Biochemist: The target is a DNA-directed DNA polymerase from candidate phyla bacteria, possibly just one domain of it: MIYIVHGDDISKSRILIQNQQKKLNIESRIEIDITNVTPEEIYEKSHSNDLFNNPPFMVLNITSAGKTNMDKYIEMLEKAPIATTIIILSGKSLPQTNIFIKNAERLKARINANEMVPQSNIFAFVDAVFYRQREKAYSELSKLLKDQVSSFEILSMFFYGLRTLSSAKFSSASFSKLHNFVKRKALSQANLFTENQIKEIFEELRIIDMKSKLSEISEELLIPMAIEKVLNS

The starting binder is a nanobody: QVQLVESGGGLVQAGGSLRLSCAASGSISDILISGWYRQAPGKQRELVATIDDAGSTYYADSVKGRFTISRDNAKNTVYLQMNSLKPEDTAVYYCRHLIQNGDDGLFYWGQGTQVTVSS

Structure prediction before any mutation:
Amino acid sequence: MIYIVHGDDISKSRILIQNQQKKLNIESRIEIDITNVTPEEIYEKSHSNDLFNNPPFMVLNITSAGKTNMDKYIEMLEKAPIATTIIILSGKSLPQTNIFIKNAERLKARINANEMVPQSNIFAFVDAVFYRQREKAYSELSKLLKDQVSSFEILSMFFYGLRTLSSAKFSSASFSKLHNFVKRKALSQANLFTENQIKEIFEELRIIDMKSKLSEISEELLIPMAIEKVLNS
Amino acid sequence: QVQLVESGGGLVQAGGSLRLSCAASGSISDILISGWYRQAPGKQRELVATIDDAGSTYYADSVKGRFTISRDNAKNTVYLQMNSLKPEDTAVYYCRHLIQNGDDGLFYWGQGTQVTVSS
């Protein structure tokens, strides 16, 4: 059985491989970098049971393969016995144009992608803003930007936070529908703003949102402007 | 436990249309933002369109007037209607959801669907 395990969360990929090995009750494995093996050696190793007649469990690391022609490697992998387990491992995300991905159906391979989950939490940022914590807000913003969260997605969450805060402040019917921990935060944050401040922030953020949709504000300035409108109110 | 599955990609001639769908399954509480991203060969992944839970939308300048994002909350599905397609629209298209999970707001990605626009 052939598996293609790829993505930049290498720790999760390694755990998945170890769990599969344990599931098959195989105590030893062959781990090979593809740059250190010929197609013929893959064929030989995939057909070679151990001294106790256990089928091979192989990890073929392709992370460093680069643009090398892999056609012969694909041919040898296709000939592997059904009892042999081969894990094709990449520490990089493989695009749909990658030769192993393109040949996955031919190889009868199962594909597992393990991408890094963003370490940043959008609510950690939104809470820092509406708790008026300038230093923490910019620290959390930096984490979101490193995780490739768009400024437009972040701006949407400003409006979400402000609507949530407003529902607590004005005791709207929509407040009762919120999760309990959101309610607690919204009540606490609402105490930091007057009704007039909330209305002013809505107006200022609406202007920023309109200008962003008209491409009148650079994307890099969008969120800092929104943060300072909240903090300086 | 959350899985996003894109569909509707394929090969189309320039000037044609495609409709992409992204269905979310698993432990879904509240989807706060839905979006589409794309990655052309050798380029960075870029934002195409977003829609939030209030219905507010954003479109990249390169797709404004040609693409329309929409969502069906009952089906936990986001759509991208792509009209007047150009060869420059050729890319792998990914859906993304921001999902509230308790005290956390986390982003989830789909596996991607290939869109190829021939001249």

How does it sit?

Structural biologist: Every structure and outcome here comes from computation, not measurement. Numbering is sequential along each chain, with no antibody scheme. The binder's CDR1 lies against target F123, M157 and Y160, CDR2 reaches target F152, R163 and K213, and CDR3 runs along target N121 and I122. Binder Y37 and R96 converge on target E153.

Biochemist: The first candidate has I to L at position 33 in CDR1, where isoleucine touches target E153, S156 and M157. True or false: it is predicted to bind less tightly than the start.

Structural biologist: False; predicted binding is roughly equal, so the start remains the running best. Leucine keeps target E153 and S156 but loses M157, apparently at little cost.

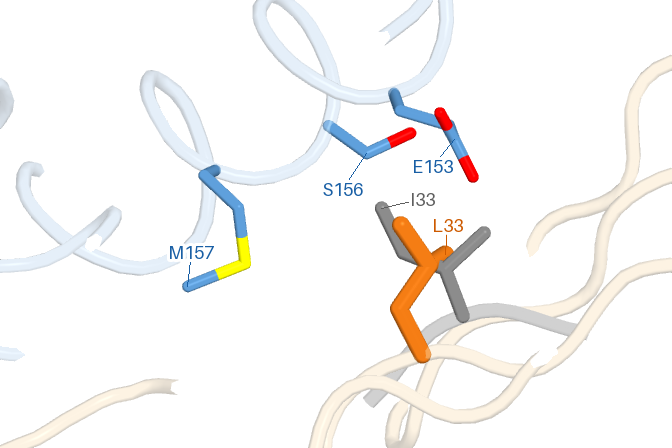
I to L at position 33 beside target E153, S156 and M157, with the old side chain gray, the new one orange and target residues blue. Only one of the repeated predictions is pictured each time, with dashes for its possible hydrogen bonds; only those that persist from model to model count as bonds in the text.

Biochemist: Now pair that substitution with D to E at position 103 in CDR3, where aspartate rests on target F181 and forms a salt bridge with K185. Does predicted binding match, exceed or fall short of the running best?

Structural biologist: It exceeds it in the prediction, and both substitutions carry forward. Binder L33 sits as it does alone, while E103 keeps target F181 but loses the bridge. Elsewhere, binder D52 gains a salt bridge to target R163, and binder R96 packs against target E153. Since L33 alone changes little, E103 probably contributes, by itself or with L33, though its own contacts don't explain how.

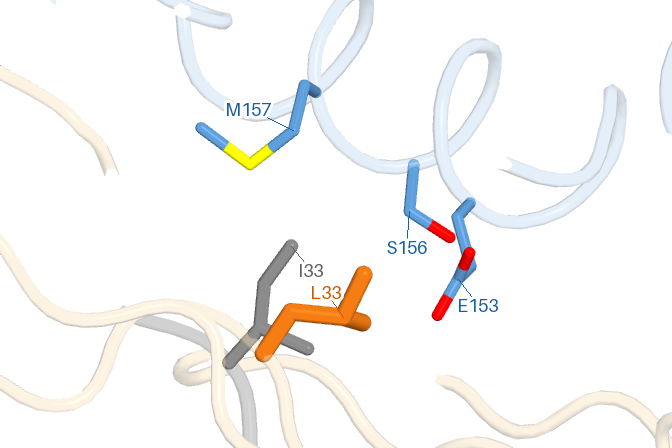
I to L at position 33 in the paired candidate, with target E153, S156 and M157.

Biochemist: Binder L32 in CDR1 nestles against target F123, M157 and Y160. Could L to N at position 32 give a tighter hold?

Structural biologist: No, the modelled hold is looser, so leucine stays. Asparagine keeps target F123 and M157 but loses Y160. A polar amide probably suits this greasy patch poorly.

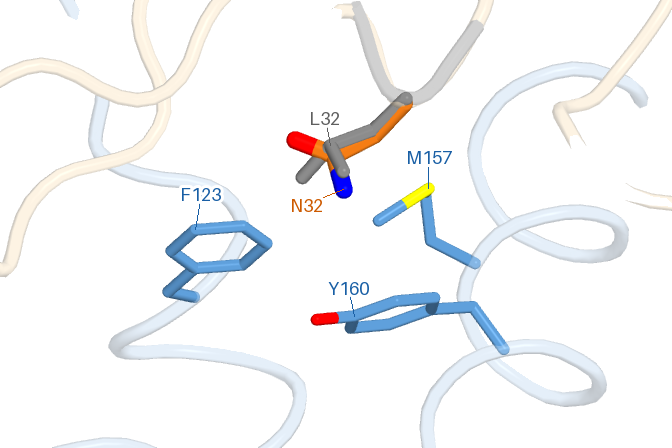
L to N at position 32 near target F123, M157 and Y160, with the old binder overlaid on the new pose.

Biochemist: Binder D104 in CDR3 lies against target N121 and hydrogen-bonds to it. True or false: D to S at position 104 weakens predicted binding.

Structural biologist: False; computed binding is about equal, and the running best stands. Serine only grazes target N121 and F123, while the backbone of binder F107 gains a hydrogen bond to target Q119, which may compensate.

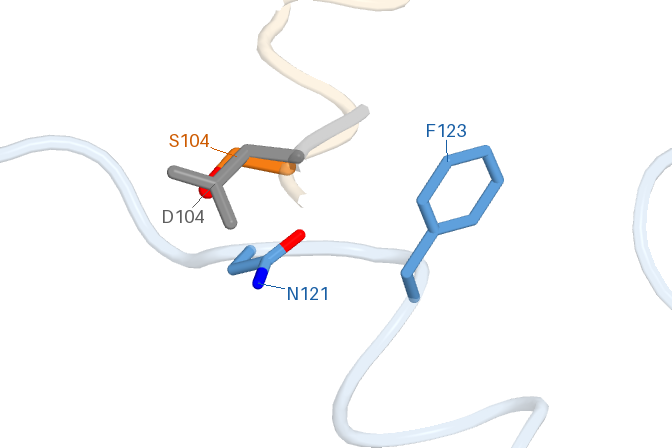
D to S at position 104 near target N121 and F123, with the old binder overlaid on the new pose.

Biochemist: Binder T57 in CDR2 hydrogen-bonds through its backbone to target K213. Does T to Y at position 57 retain, exceed or fall short of the running best's predicted binding?

Structural biologist: It is predicted to retain it, and threonine stays. Tyrosine merely brushes target K213, suggesting that the hydrogen bond is dispensable.

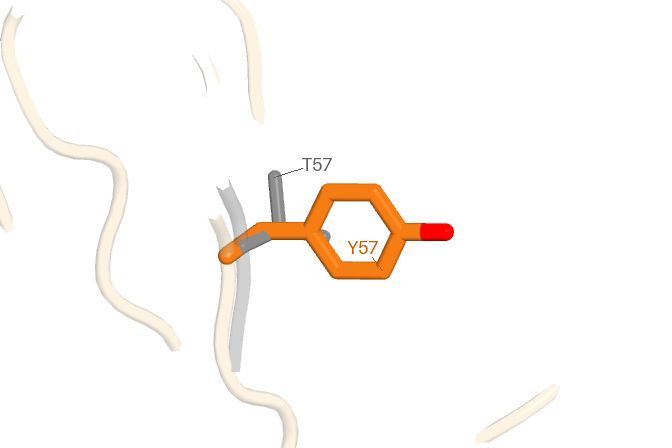
T to Y at position 57, with the old binder overlaid on the new pose and no target residue close enough to draw.

Biochemist: Binder Q100 in CDR3 leans on target F123. Could Q to F at position 100 tighten the hold?

Structural biologist: No, the predicted hold stays similar, so glutamine remains. The ring touches target F123, H179 and V182. However, binder D104 and G105 each lose a contact with target N121, and binder R96 stops packing against target E153. The gains and losses may cancel.

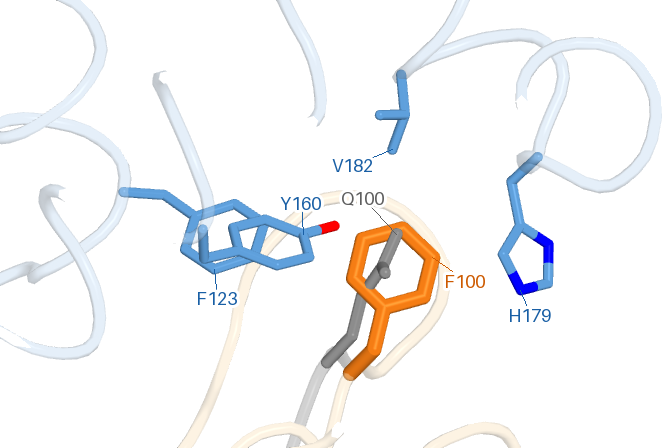
Q to F at position 100, with target F123, Y160, H179 and V182.

Biochemist: Binder T50 in CDR2 hardly reaches target E153 and S156. True or false: with T to Y at position 50, the candidate is expected to bind less tightly.

Structural biologist: True, predicted binding weakens, and threonine stays. Tyrosine presses against target F152, E153 and S156, but the pose shifts. The binder's framework gains contacts with target S150, while its L32 loses target M157, its L33 loses target S156, and its D52 loses the salt bridge. The ring probably needs more room than this spot offers.

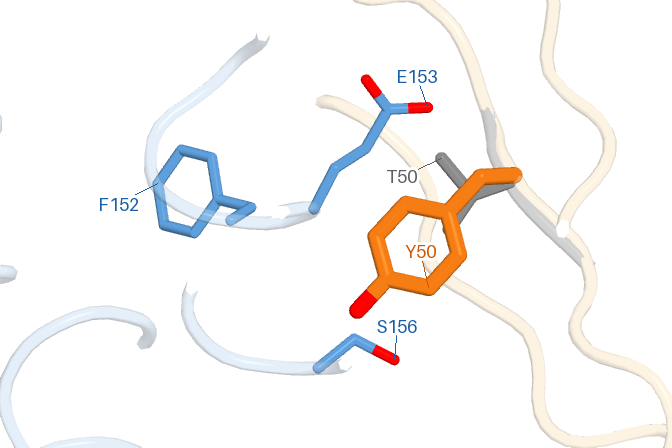
T to Y at position 50 near target F152, E153 and S156, with the old binder overlaid on the new pose.

Biochemist: Binder D53 in CDR2 forms a salt bridge with target R163. Does D to E at position 53 match, beat or trail the running best?

Structural biologist: It matches it in predicted binding and isn't adopted. Glutamate keeps the bridge and also touches target Y160. The negative charge seems to matter more than the length.

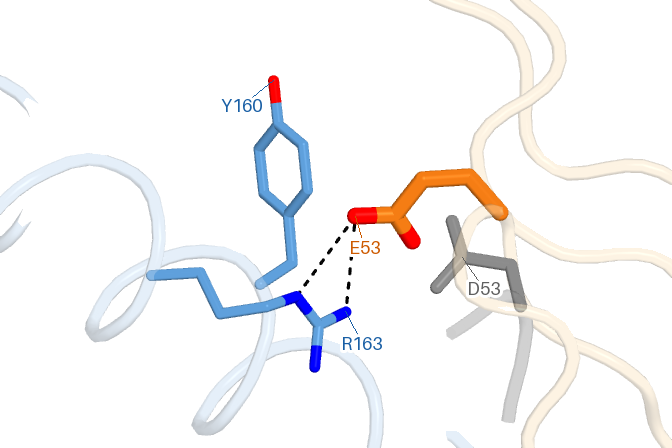
D to E at position 53, with target Y160 and R163.

Biochemist: Binder L98 in CDR3 contacts target I122 and M157. Could L to W at position 98 strengthen the grip?

Structural biologist: No, the modelled grip is similar, so leucine remains. Tryptophan meets target S120, I122 and V149 and hydrogen-bonds to E153, but it leaves M157 and the pose shifts. The bulk appears to rearrange the interface without improving it.

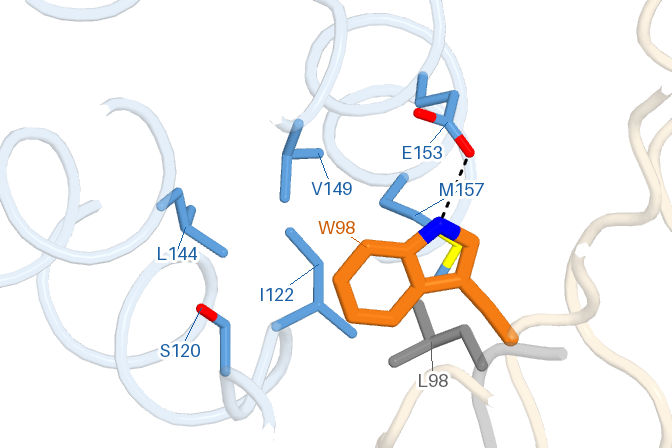
L to W at position 98, with target S120, I122, L144, V149, E153 and M157.

Biochemist: Back to binder L32, against target F123, M157 and Y160. True or false: L to M at position 32 lowers predicted affinity.

Structural biologist: True, it is computed to bind less tightly, and leucine stays. Methionine keeps target M157 and Y160 but loses F123, and binder D52 loses its salt bridge. Like asparagine, it covers only part of the patch, so leucine's branched shape probably matters.

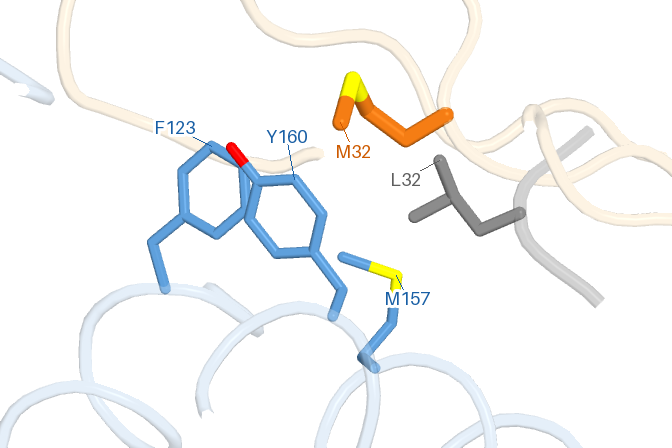
L to M at position 32, with target F123, M157 and Y160.

Biochemist: Another candidate combines T to Y at position 57 with G to I at position 105 in CDR3. The threonine's backbone bonds to target K213, and the glycine's to target N121 and the backbone of I122. Does it retain, exceed or fall short of the running best's predicted binding?

Structural biologist: It falls far short in the prediction, and neither substitution is kept. Tyrosine again only skims target K213. Isoleucine touches target F123 but loses both of glycine's hydrogen bonds, and binder L32, D52 and R96 each lose a contact. Since tyrosine alone is tolerated, the likely cause is isoleucine crowding a close backbone approach.

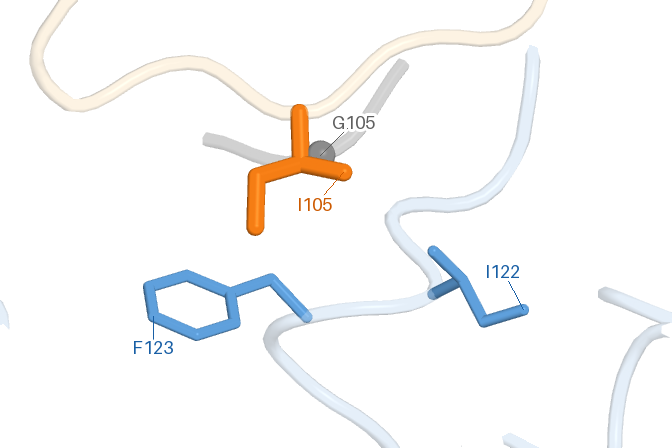
G to I at position 105 near target I122 and F123, with the old binder overlaid on the new pose.

Biochemist: Binder Q100 still rests on target F123. Could Q to M at position 100 give a tighter hold?

Structural biologist: Yes, a tighter predicted hold, making this the running best. Methionine contacts target F123, H179 and F181, and the backbone of binder F107 bonds to target Q119. A flexible nonpolar chain seems to fill this patch without the losses at target N121 that accompany phenylalanine.

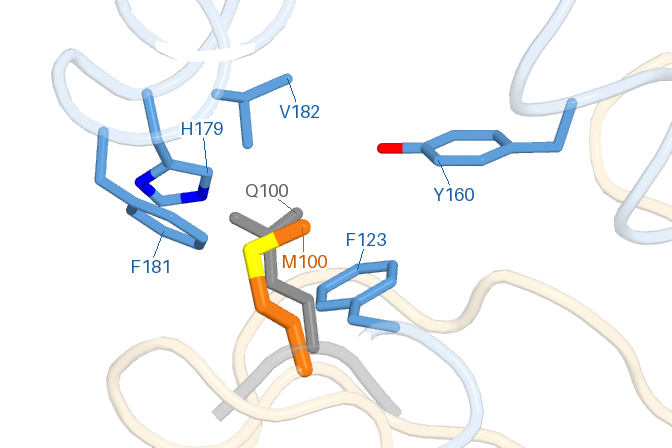
Q to M at position 100 near target F123, Y160, H179, F181 and V182, with the old binder overlaid on the new pose.

Biochemist: Take S to Y at position 56 in CDR2 with F to L at position 107 in CDR3. The serine now only grazes target K213, while the phenylalanine, besides that backbone bond, lies against target I122, V149 and E153. True or false: predicted binding weakens.

Structural biologist: True, the candidate is modelled to bind less tightly, and both substitutions are dropped. Tyrosine scarcely reaches target R163. Leucine keeps target Q119 and V149 but loses I122 and E153. Losing the aromatic ring is a plausible cause, but neither substitution is isolated.

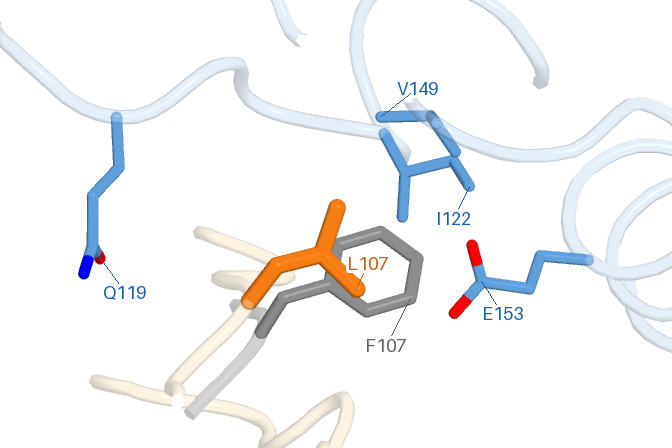
F to L at position 107, with target Q119, I122, V149 and E153.

Biochemist: Return to binder L98, touching target I122 and M157. Does L to V at position 98 equal, exceed or fall below the running best?

Structural biologist: It exceeds it in predicted binding and carries forward. Valine touches only target M157, but binder L33 now reaches that residue too, and binder F107 reaches target L144. A smaller side chain may let its neighbours settle closer without the shift in pose seen with tryptophan.

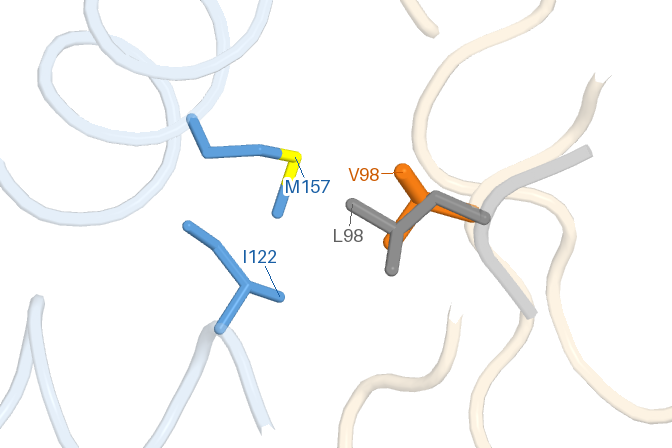
L to V at position 98, with target I122 and M157.

Biochemist: Binder G105 still makes its backbone hydrogen bonds to target N121 and I122. Could G to L at position 105 tighten the hold?

Structural biologist: No, the predicted hold is much looser, so glycine stays. Leucine keeps both bonds and adds packing against target I122 and F123. Yet binder L32 loses target F123, and binder A54 and T57 lose target R163 and K213, respectively. Both leucine and isoleucine seem to intrude where binder L32 meets the target, unsettling contacts farther away.

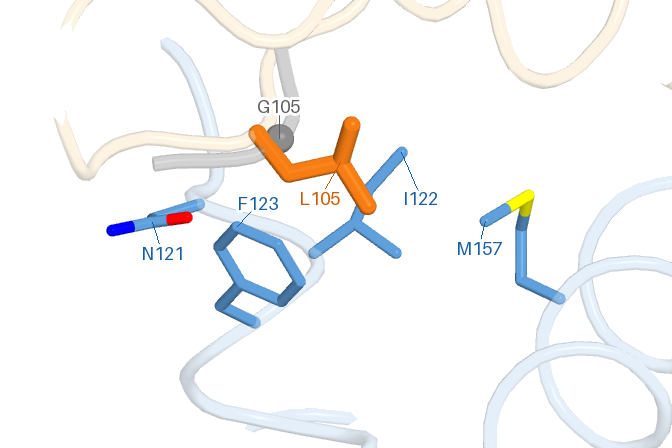
G to L at position 105, with target N121, I122, F123 and M157.

Biochemist: Which design is best overall?

Structural biologist: The one with I to L at position 33, L to V at position 98, Q to M at position 100 and D to E at position 103. Its predicted binding is far better than the start's, and its interface is modelled with confidence: QVQLVESGGGLVQAGGSLRLSCAASGSISDILLSGWYRQAPGKQRELVATIDDAGSTYYADSVKGRFTISRDNAKNTVYLQMNSLKPEDTAVYYCRHVIMNGEDGLFYWGQGTQVTVSS

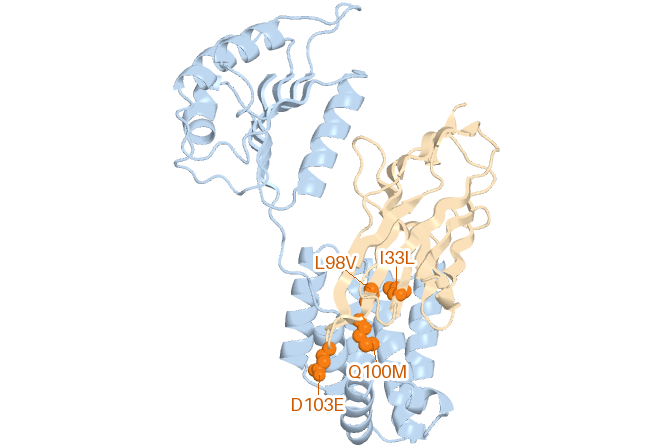
The whole final complex, with the target pale blue, the binder pale orange and side chains that differ from the start as orange spheres.

Biochemist: So what does this target want from a binder?

Structural biologist: The predictions favor well-fitted nonpolar side chains around target I122, F123 and M157. On the binder, that means leucine at 32, a small valine at 98, flexible methionine at 100 and probably phenylalanine at 107. Glycine at 105 lets the binder's backbone bond to target N121 and I122 without crowding. Binder L33 and E103 are supported as a pair.

Around that core, the favored design sets its acidic residues 52 and 53 against target R163, its Y37 and R96 against target E153, and its L47 and Y58 against target F152, though of these only position 53 is varied. The predictions disfavor asparagine or methionine at binder position 32, a large ring at 50 and, most strongly, a bulky side chain at 105.